# Nanobody design against a DUF2442 domain-containing protein

The target is a DUF2442 domain-containing protein from Eubacteriales, possibly a single domain of it.

Target sequence: MKIRMVGTHWEGDDLSGIFLDITFSNEQTVLLPLTEKAHDLAFTELLEDDRICRPKTDGDRVYWVGGPSLSCAEILQMVRGNSG

Starting nanobody, numbered sequentially rather than by an antibody scheme: QVQLVESGGGLAKPGGSLRLSCVATGTIFSRTIAGWYRQAPGKDRELVAEISPGGTPKYADSVKGRFTISRDDAKNAVYLQMSDLKSEDTAVYYCNIDDFVRIGGIKPAHDYWGQGTRVTVSS

Structure prediction before any mutation:
């Protein structure tokens, strides 16, 4: 299962207001909050120049240029922890 | 629908030059961040260069001083002038535009890719 597209939803200036909108190769979609990354310096640094709102994918991961990445496995784990 | 059409790839010798072009339709190109990425076989896709709506370029360290990105908003186009080409530059080059809005809202997809143009540098 591959990541086909990633986009963002954002309603605030911190990670609790930013979500990844991920579409997989089977056309299922996930809206993933980034709240559990609020204490990860690699992610909080992305807030300082709007980079957090520019995720990209190469099919195997979501990544930020010059920044962190999230594998498909990590994304699915975060979804299980955030379903609710 | 957003469409990106790349051209200008091909075969070059070390030290040679190529110019990549990408024309965008279906978006307000002048507000986008436009750029070029590349992917060699078995490697992750990496940023080569991007250019902001204000015209400020950003380059990967590996191409700085050799490649020049530019944009022409009247033609909805972004260009990559590649000079002093090296074998390490061999890859498929993808045009990318990022049409995002940070001020409140929902934009499920804002990141668009071309189909790629192959660049091969060999003696």
């Amino acid at each position: 299962m591959k990541i086909r597209m990633v986009g963002t939803h954002w309603e605030g200036d911190d990670l609790s207001g930013i979500f990844l909108d991920i579409t997989f190769s089977n056309e299922q979609t996930v809206l993933l909050p980034l709240t559990e990354k609020a204490h990860d310096l690699a992610f909080t640094e992305l807030l300082e120049d709007d980079r957090i709102c520019r995720p990209k994918t190469d099919g195997d991961r979501v990544y930020w240029v010059g920044g962190p990445s999230l594998s498909c496995a990590e994304i699915l784990q975060m979804v299980r922890g955030n379903s609710g | 629908q957003v469409q990106l059409v790349e051209s200008g790839g091909g075969l070059a010798k070390p030290g040679g030059s190529l110019r990549l072009s990408c024309v965008a339709t279906g978006t307000i190109f002048s507000r986008t961040i436009a750029g070029w990425y590349r992917q060699a076989p078995g490697k992750d896709r990496e940023l080569v260069a991007e250019i902001s709506p204000g015209g400020t370029p950003k380059y990967a360290d590996s191409v700085k001083g050799r490649f020049t990105i530019s944009r022409d908003d009247a033609k909805n186009a972004v260009y990559l002038q590649m000079s002093d080409l090296k074998s390490e530059d061999t890859a498929v080059y993808y045009c990318n535009i990022d049409d995002f809005v940070r001020i409140g809202g929902i934009k499920p997809a804002h990141d668009y890719w071309g189909q790629g143009t192959r660049v091969t540098v060999s003696s």

All structures and outcomes here were predicted computationally, and none was measured.

## Step 1: Ile33Arg, Gly105Leu, Asp111Glu

The starting nanobody, the first template, received Ile33Arg in CDR1 and Gly105Leu and Asp111Glu in CDR3. It had no reliable placement on the target, so the old residues' contacts were unknown.

The combination was computed to be unfavorable. The variant could not be placed reliably either, leaving no structural explanation.

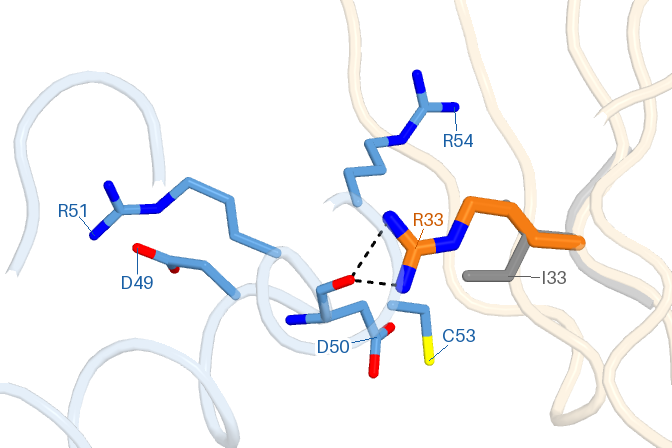
Ile33Arg near target Asp50, Arg51 and Arg54, with the old side chain gray, the new one orange and target residues blue. Dashes in these pictures mark polar contacts in a single prediction; a bond that most other predictions lack is treated as absent in the text.

## Step 2: Asp98Gln, Phe100Tyr, Arg102Phe

These substitutions removed two charges and added aromatic bulk at CDR3 positions with no known partners. The result was a predicted loss. The binding mode stayed uncertain, and the template was retained.

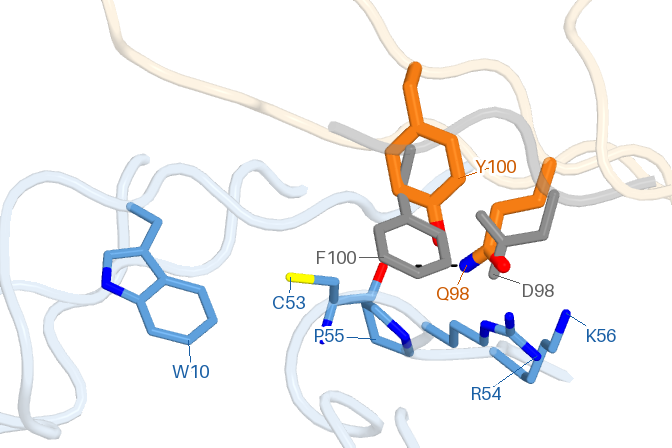
Asp98Gln and Phe100Tyr with target Trp10, Arg54 and Lys56.

## Step 3: Asp98His

Binder Asp98, its contacts still undefined, was changed alone to histidine. This was predicted to be harmful. No dependable complex emerged, so a preference for the acid was only a tentative inference.

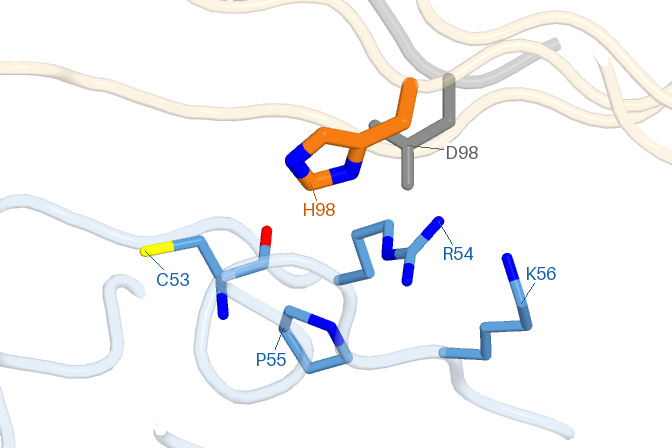
Asp98His beside target Cys53 through Lys56.

## Step 4: Phe100Arg, Arg102Glu, Asp111Gln

This step redistributed charge across three CDR3 positions with no assignable contacts. It was computed to be unfavorable and was dropped. The nanobody's position remained unresolved, as did the cause.

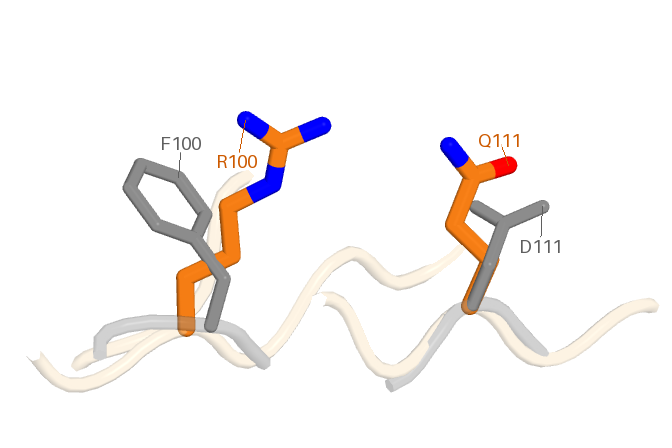
Asp111Gln and Phe100Arg, with no target residue close enough to draw.

## Step 5: Lys107Arg, Ala109Ser, His110Tyr

Three residues late in CDR3, none with established partners, were replaced together. The outcome was a large predicted gain, and the variant became the template.

The complex was now well defined. Binder Arg107 paired its backbone with target Trp10 and packed against that residue. It also hydrogen-bonded to the backbone of target Gly12 and formed salt bridges with Asp13 and Asp50. Binder Ser109 paired its backbone with target Thr8, made further hydrogen bonds to Thr8 and the Cys53 backbone, and rested against Cys53. Binder Tyr110 only grazed target Val6, Gly7 and His9.

CDR3 apparently lay along a target strand, secured by arginine's reach toward acidic loops and serine's small hydroxyl. No single substitution could be given the credit.

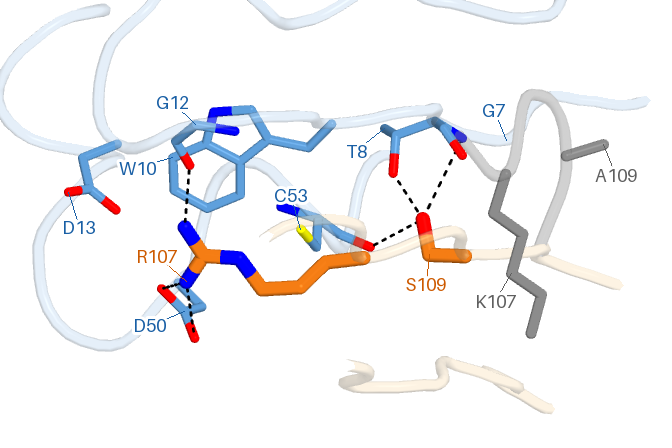
Lys107Arg and Ala109Ser with target Thr8, Trp10, Asp13, Asp50 and Cys53.

## Step 6: Ile106Thr

Ile106 in CDR3, which lay against target Glu11, became the smaller, more polar threonine. This was a predicted loss. Thr106 still touched Glu11, but may have covered the hydrocarbon part of that side chain less well.

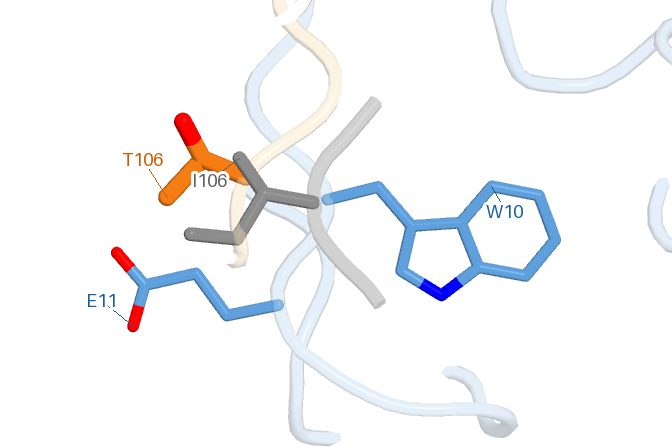
Ile106Thr beside target Trp10 and Glu11.

## Step 7: Asp98Gly, Gly105Leu, Ile106Arg

In the template's CDR3, Asp98 formed salt bridges with target Arg54 and Lys56, Gly105 brushed Trp10, Glu11 and Gly12, and Ile106 leaned on Glu11.

Replacing all three was predicted to be very harmful, and the nanobody no longer had a reliable placement. Removing an acid that served two basic residues was a plausible cause, though the other substitutions could have contributed.

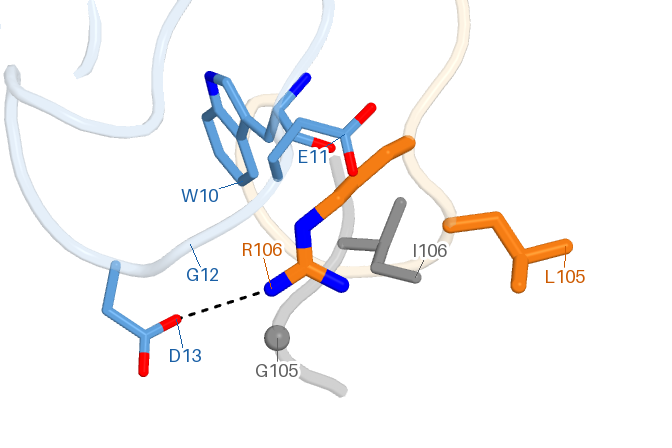
Ile106Arg and Gly105Leu near target Trp10 through Asp13.

## Step 8: Glu50Met

Binder Glu50 in CDR2, salt-bridged to target Arg54, became an uncharged methionine. The change was computed to be unfavorable.

The nanobody sat differently, with Met50 against target Arg51 and Val65. The salt bridge had probably helped set the earlier orientation, and the new packing apparently did not compensate.

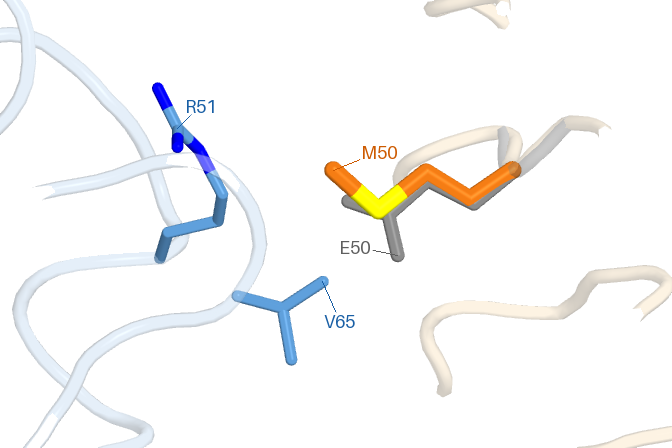
Glu50Met with target Arg51 and Val65.

## Step 9: Val101Phe

Val101 in CDR3, which had no persistent target contact, was enlarged to phenylalanine. This was predicted to be helpful, and Phe101 joined the template.

It found no consistent partner either, and binder Arg107 lost its salt bridge to target Asp13. The contacts did not explain the gain, although an effect on loop shape was possible.

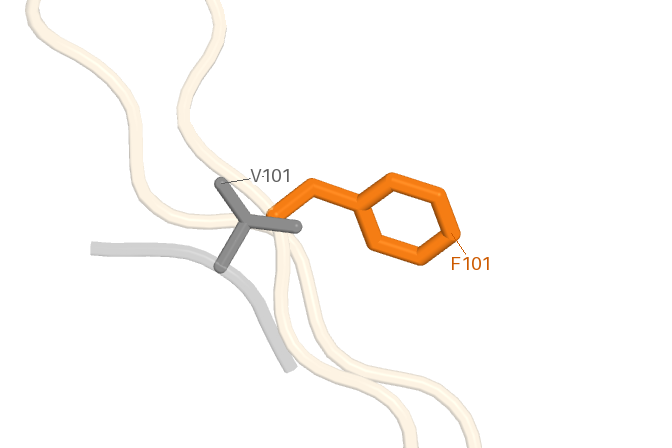
Val101Phe, with no target residue near enough to show.

## Step 10: Ser109Thr

Binder Ser109, hydrogen-bonded to target Thr8 and the Cys53 backbone, gained a methyl group as threonine. The result was a predicted loss, so serine stayed.

Thr109 kept those bonds, added another to the Thr8 backbone and packed against Cys53, while binder Arg107 regained its bridge to target Asp13. The extra contacts did not account for a loss. Perhaps a branched side chain fitted less comfortably here.

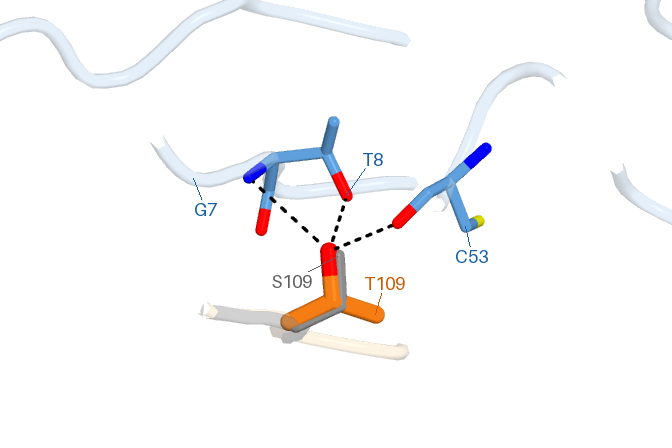
Ser109Thr beside target Gly7, Thr8 and Cys53.

## Step 11: Ile33Tyr

Ile33 in CDR1, resting on target Arg54, was replaced by tyrosine. This was computed to be strongly unfavorable.

Tyr33 still packed against Arg54, and binder Ser109 gained contact with target Cys53, so the cause was not evident. The ring may have crowded an arginine that several binder residues shared.

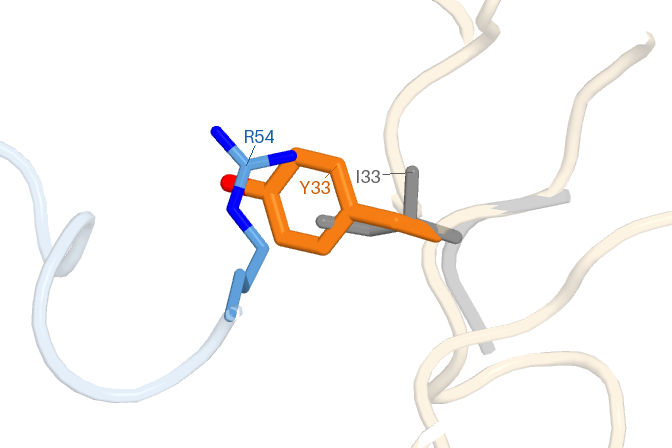
Ile33Tyr beside target Arg54.

## Step 12: Pro108Tyr

Pro108 in CDR3, in glancing contact with target Thr8 and His9, became tyrosine. A large predicted gain followed, and the substitution was carried forward.

Tyr108 packed against target His9, and binder Ser109 settled against target Cys53. The aromatic ring probably offered histidine a broader surface, and removing proline may also have let the backbone follow the target strand more easily.

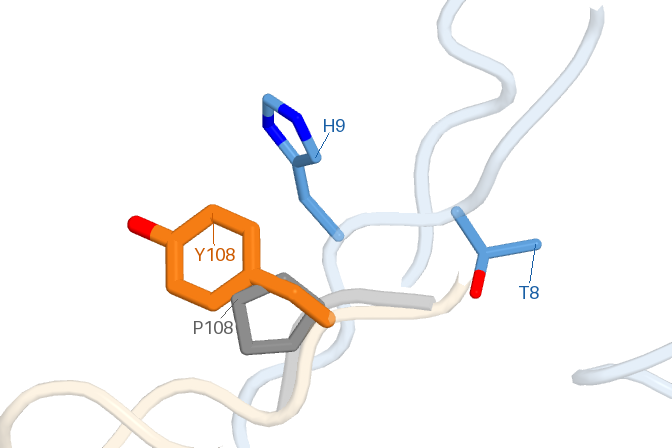
Pro108Tyr with target Thr8 and His9.

## Step 13: Asp98Glu

Binder Asp98, bridging target Arg54 and Lys56, was lengthened by one methylene. This was predicted to be harmless but no improvement, so the template kept aspartate.

Glu98 made both salt bridges, suggesting that charge mattered more here than exact length.

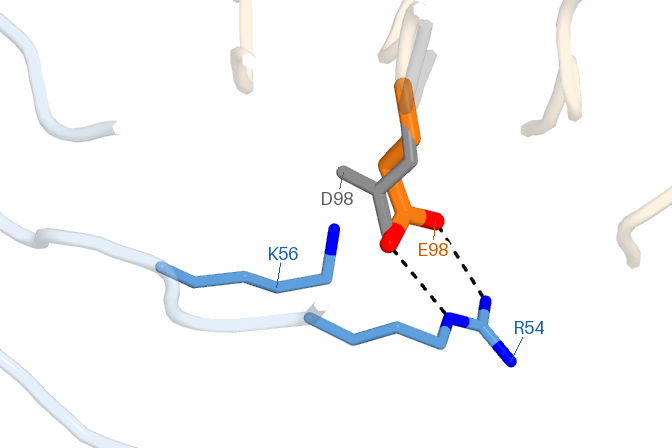
Asp98Glu with target Arg54 and Lys56.

## Step 14: Phe100Leu, Gly105Leu, Ser109Tyr

Before these CDR3 substitutions, Phe100 lay against target Arg54, Gly105 skimmed Trp10 and Glu11, and Ser109 hydrogen-bonded to Thr8 and Cys53. Together they produced a large predicted loss.

Leu100 had no lasting contact, while Leu105 packed against target Glu11. Tyr109 kept the backbone pairing with target Thr8 and touched Cys53 and Arg54, but lost serine's other hydrogen bonds. Losing those bonds or the ring on Arg54 could have been responsible. Leu105 was never tested alone, so its effect remained unknown.

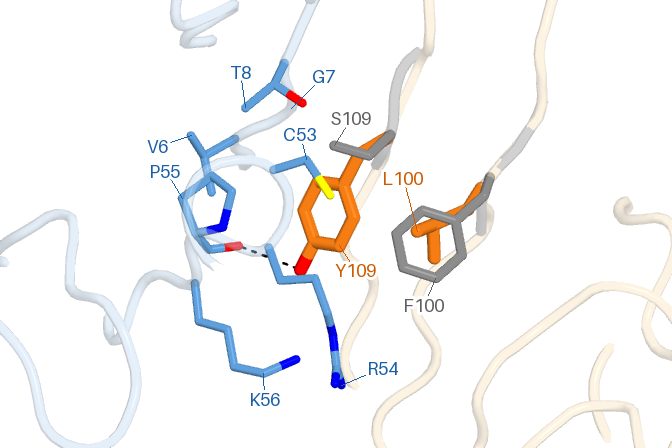
Ser109Tyr and Phe100Leu with target Thr8, Cys53 and Arg54.

## Step 15: Asn96Val, Tyr108Ser, Tyr112Asp

In CDR3, Asn96 hydrogen-bonded to target Lys56, Tyr108 covered His9, and Tyr112 rested on Met5. Changing all three was computed to be highly unfavorable.

The variant could not be placed with confidence. Step 12 made the loss of Tyr108 a reasonable suspect, but this combination did not isolate it.

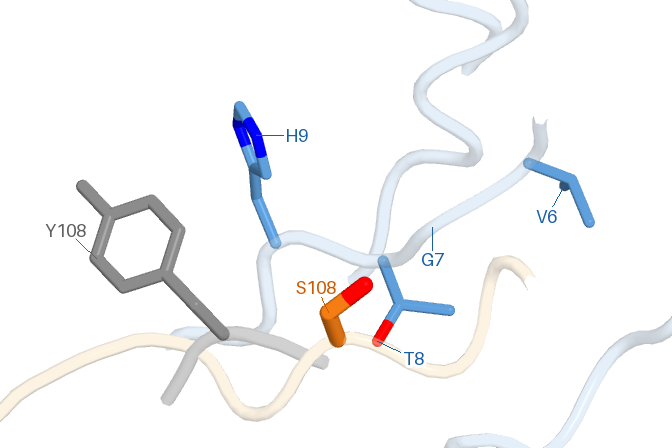
Tyr108Ser beside target Val6 through His9.

## Step 16: Tyr112Arg

Binder Tyr112, packed against target Met5, was changed alone to arginine. The substitution was computed to be about neutral, and tyrosine stayed.

Arg112 hardly reached Met5, but binder Asn96, Asp98 and Asp111 gained packing against target Lys56, Arg54 and Val6, respectively. These adjustments may have offset the reduced contact.

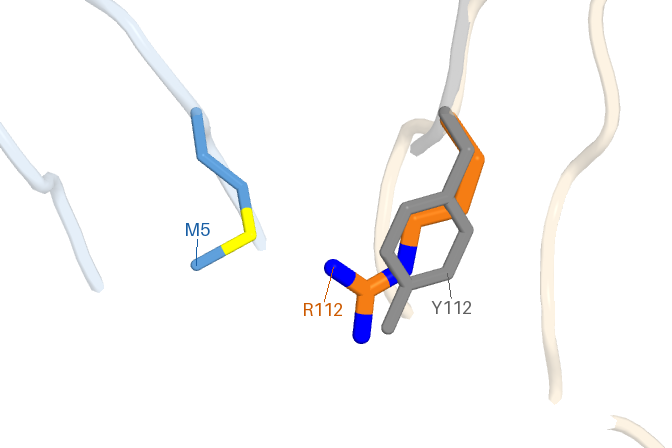
Tyr112Arg beside target Met5.

## The final design and what the target wants

The best design was the template from step 12, carrying Val101Phe, Lys107Arg, Pro108Tyr, Ala109Ser and His110Tyr. It represented a large predicted gain over the start, with a confidently modelled interface.

Final sequence: QVQLVESGGGLAKPGGSLRLSCVATGTIFSRTIAGWYRQAPGKDRELVAEISPGGTPKYADSVKGRFTISRDDAKNAVYLQMSDLKSEDTAVYYCNIDDFFRIGGIRYSYDYWGQGTRVTVSS

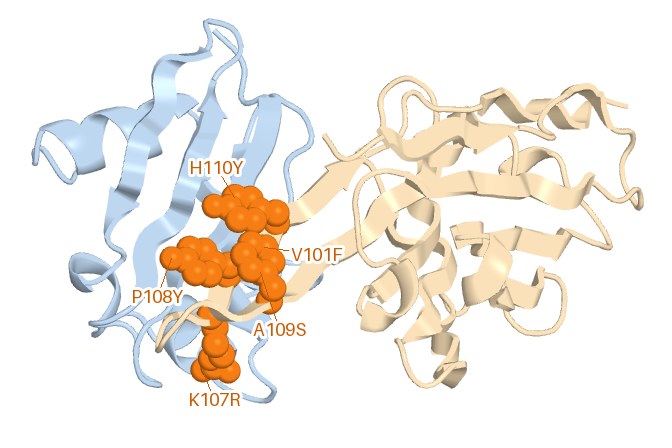
The final complex, with the target pale blue, the binder pale orange and side chains that differ from the start as orange spheres.

The predictions favored a CDR3 running along the target strand, with binder Arg107, Ser109 and Asp111 pairing backbones with target Trp10, Thr8 and Val6. The preferred side chains were a hydrophobic one at 106, an aromatic at 108 against target His9, and a small, unbranched hydroxyl at 109. Binder Arg107 reached target Asp50, and Tyr110 hydrogen-bonded to target His9 and Asp21, though neither was tested alone. Phenylalanine was favored at 101 for unclear reasons.

The favored designs also surrounded target Arg54 and Lys56 with acids and packing groups. Arg54 met binder Glu50 and Asp98, with Ile33 and Phe100 against it. Lys56 met binder Asp98, Asp111 and Asn96, along with framework Tyr37 and Trp113. Glutamate was tolerated at 98, and arginine at 112.

The predictions argued against removing the binder's acids at 50 or 98, putting tyrosine at 33, or using threonine at 106 or 109, even where a substitution added contacts.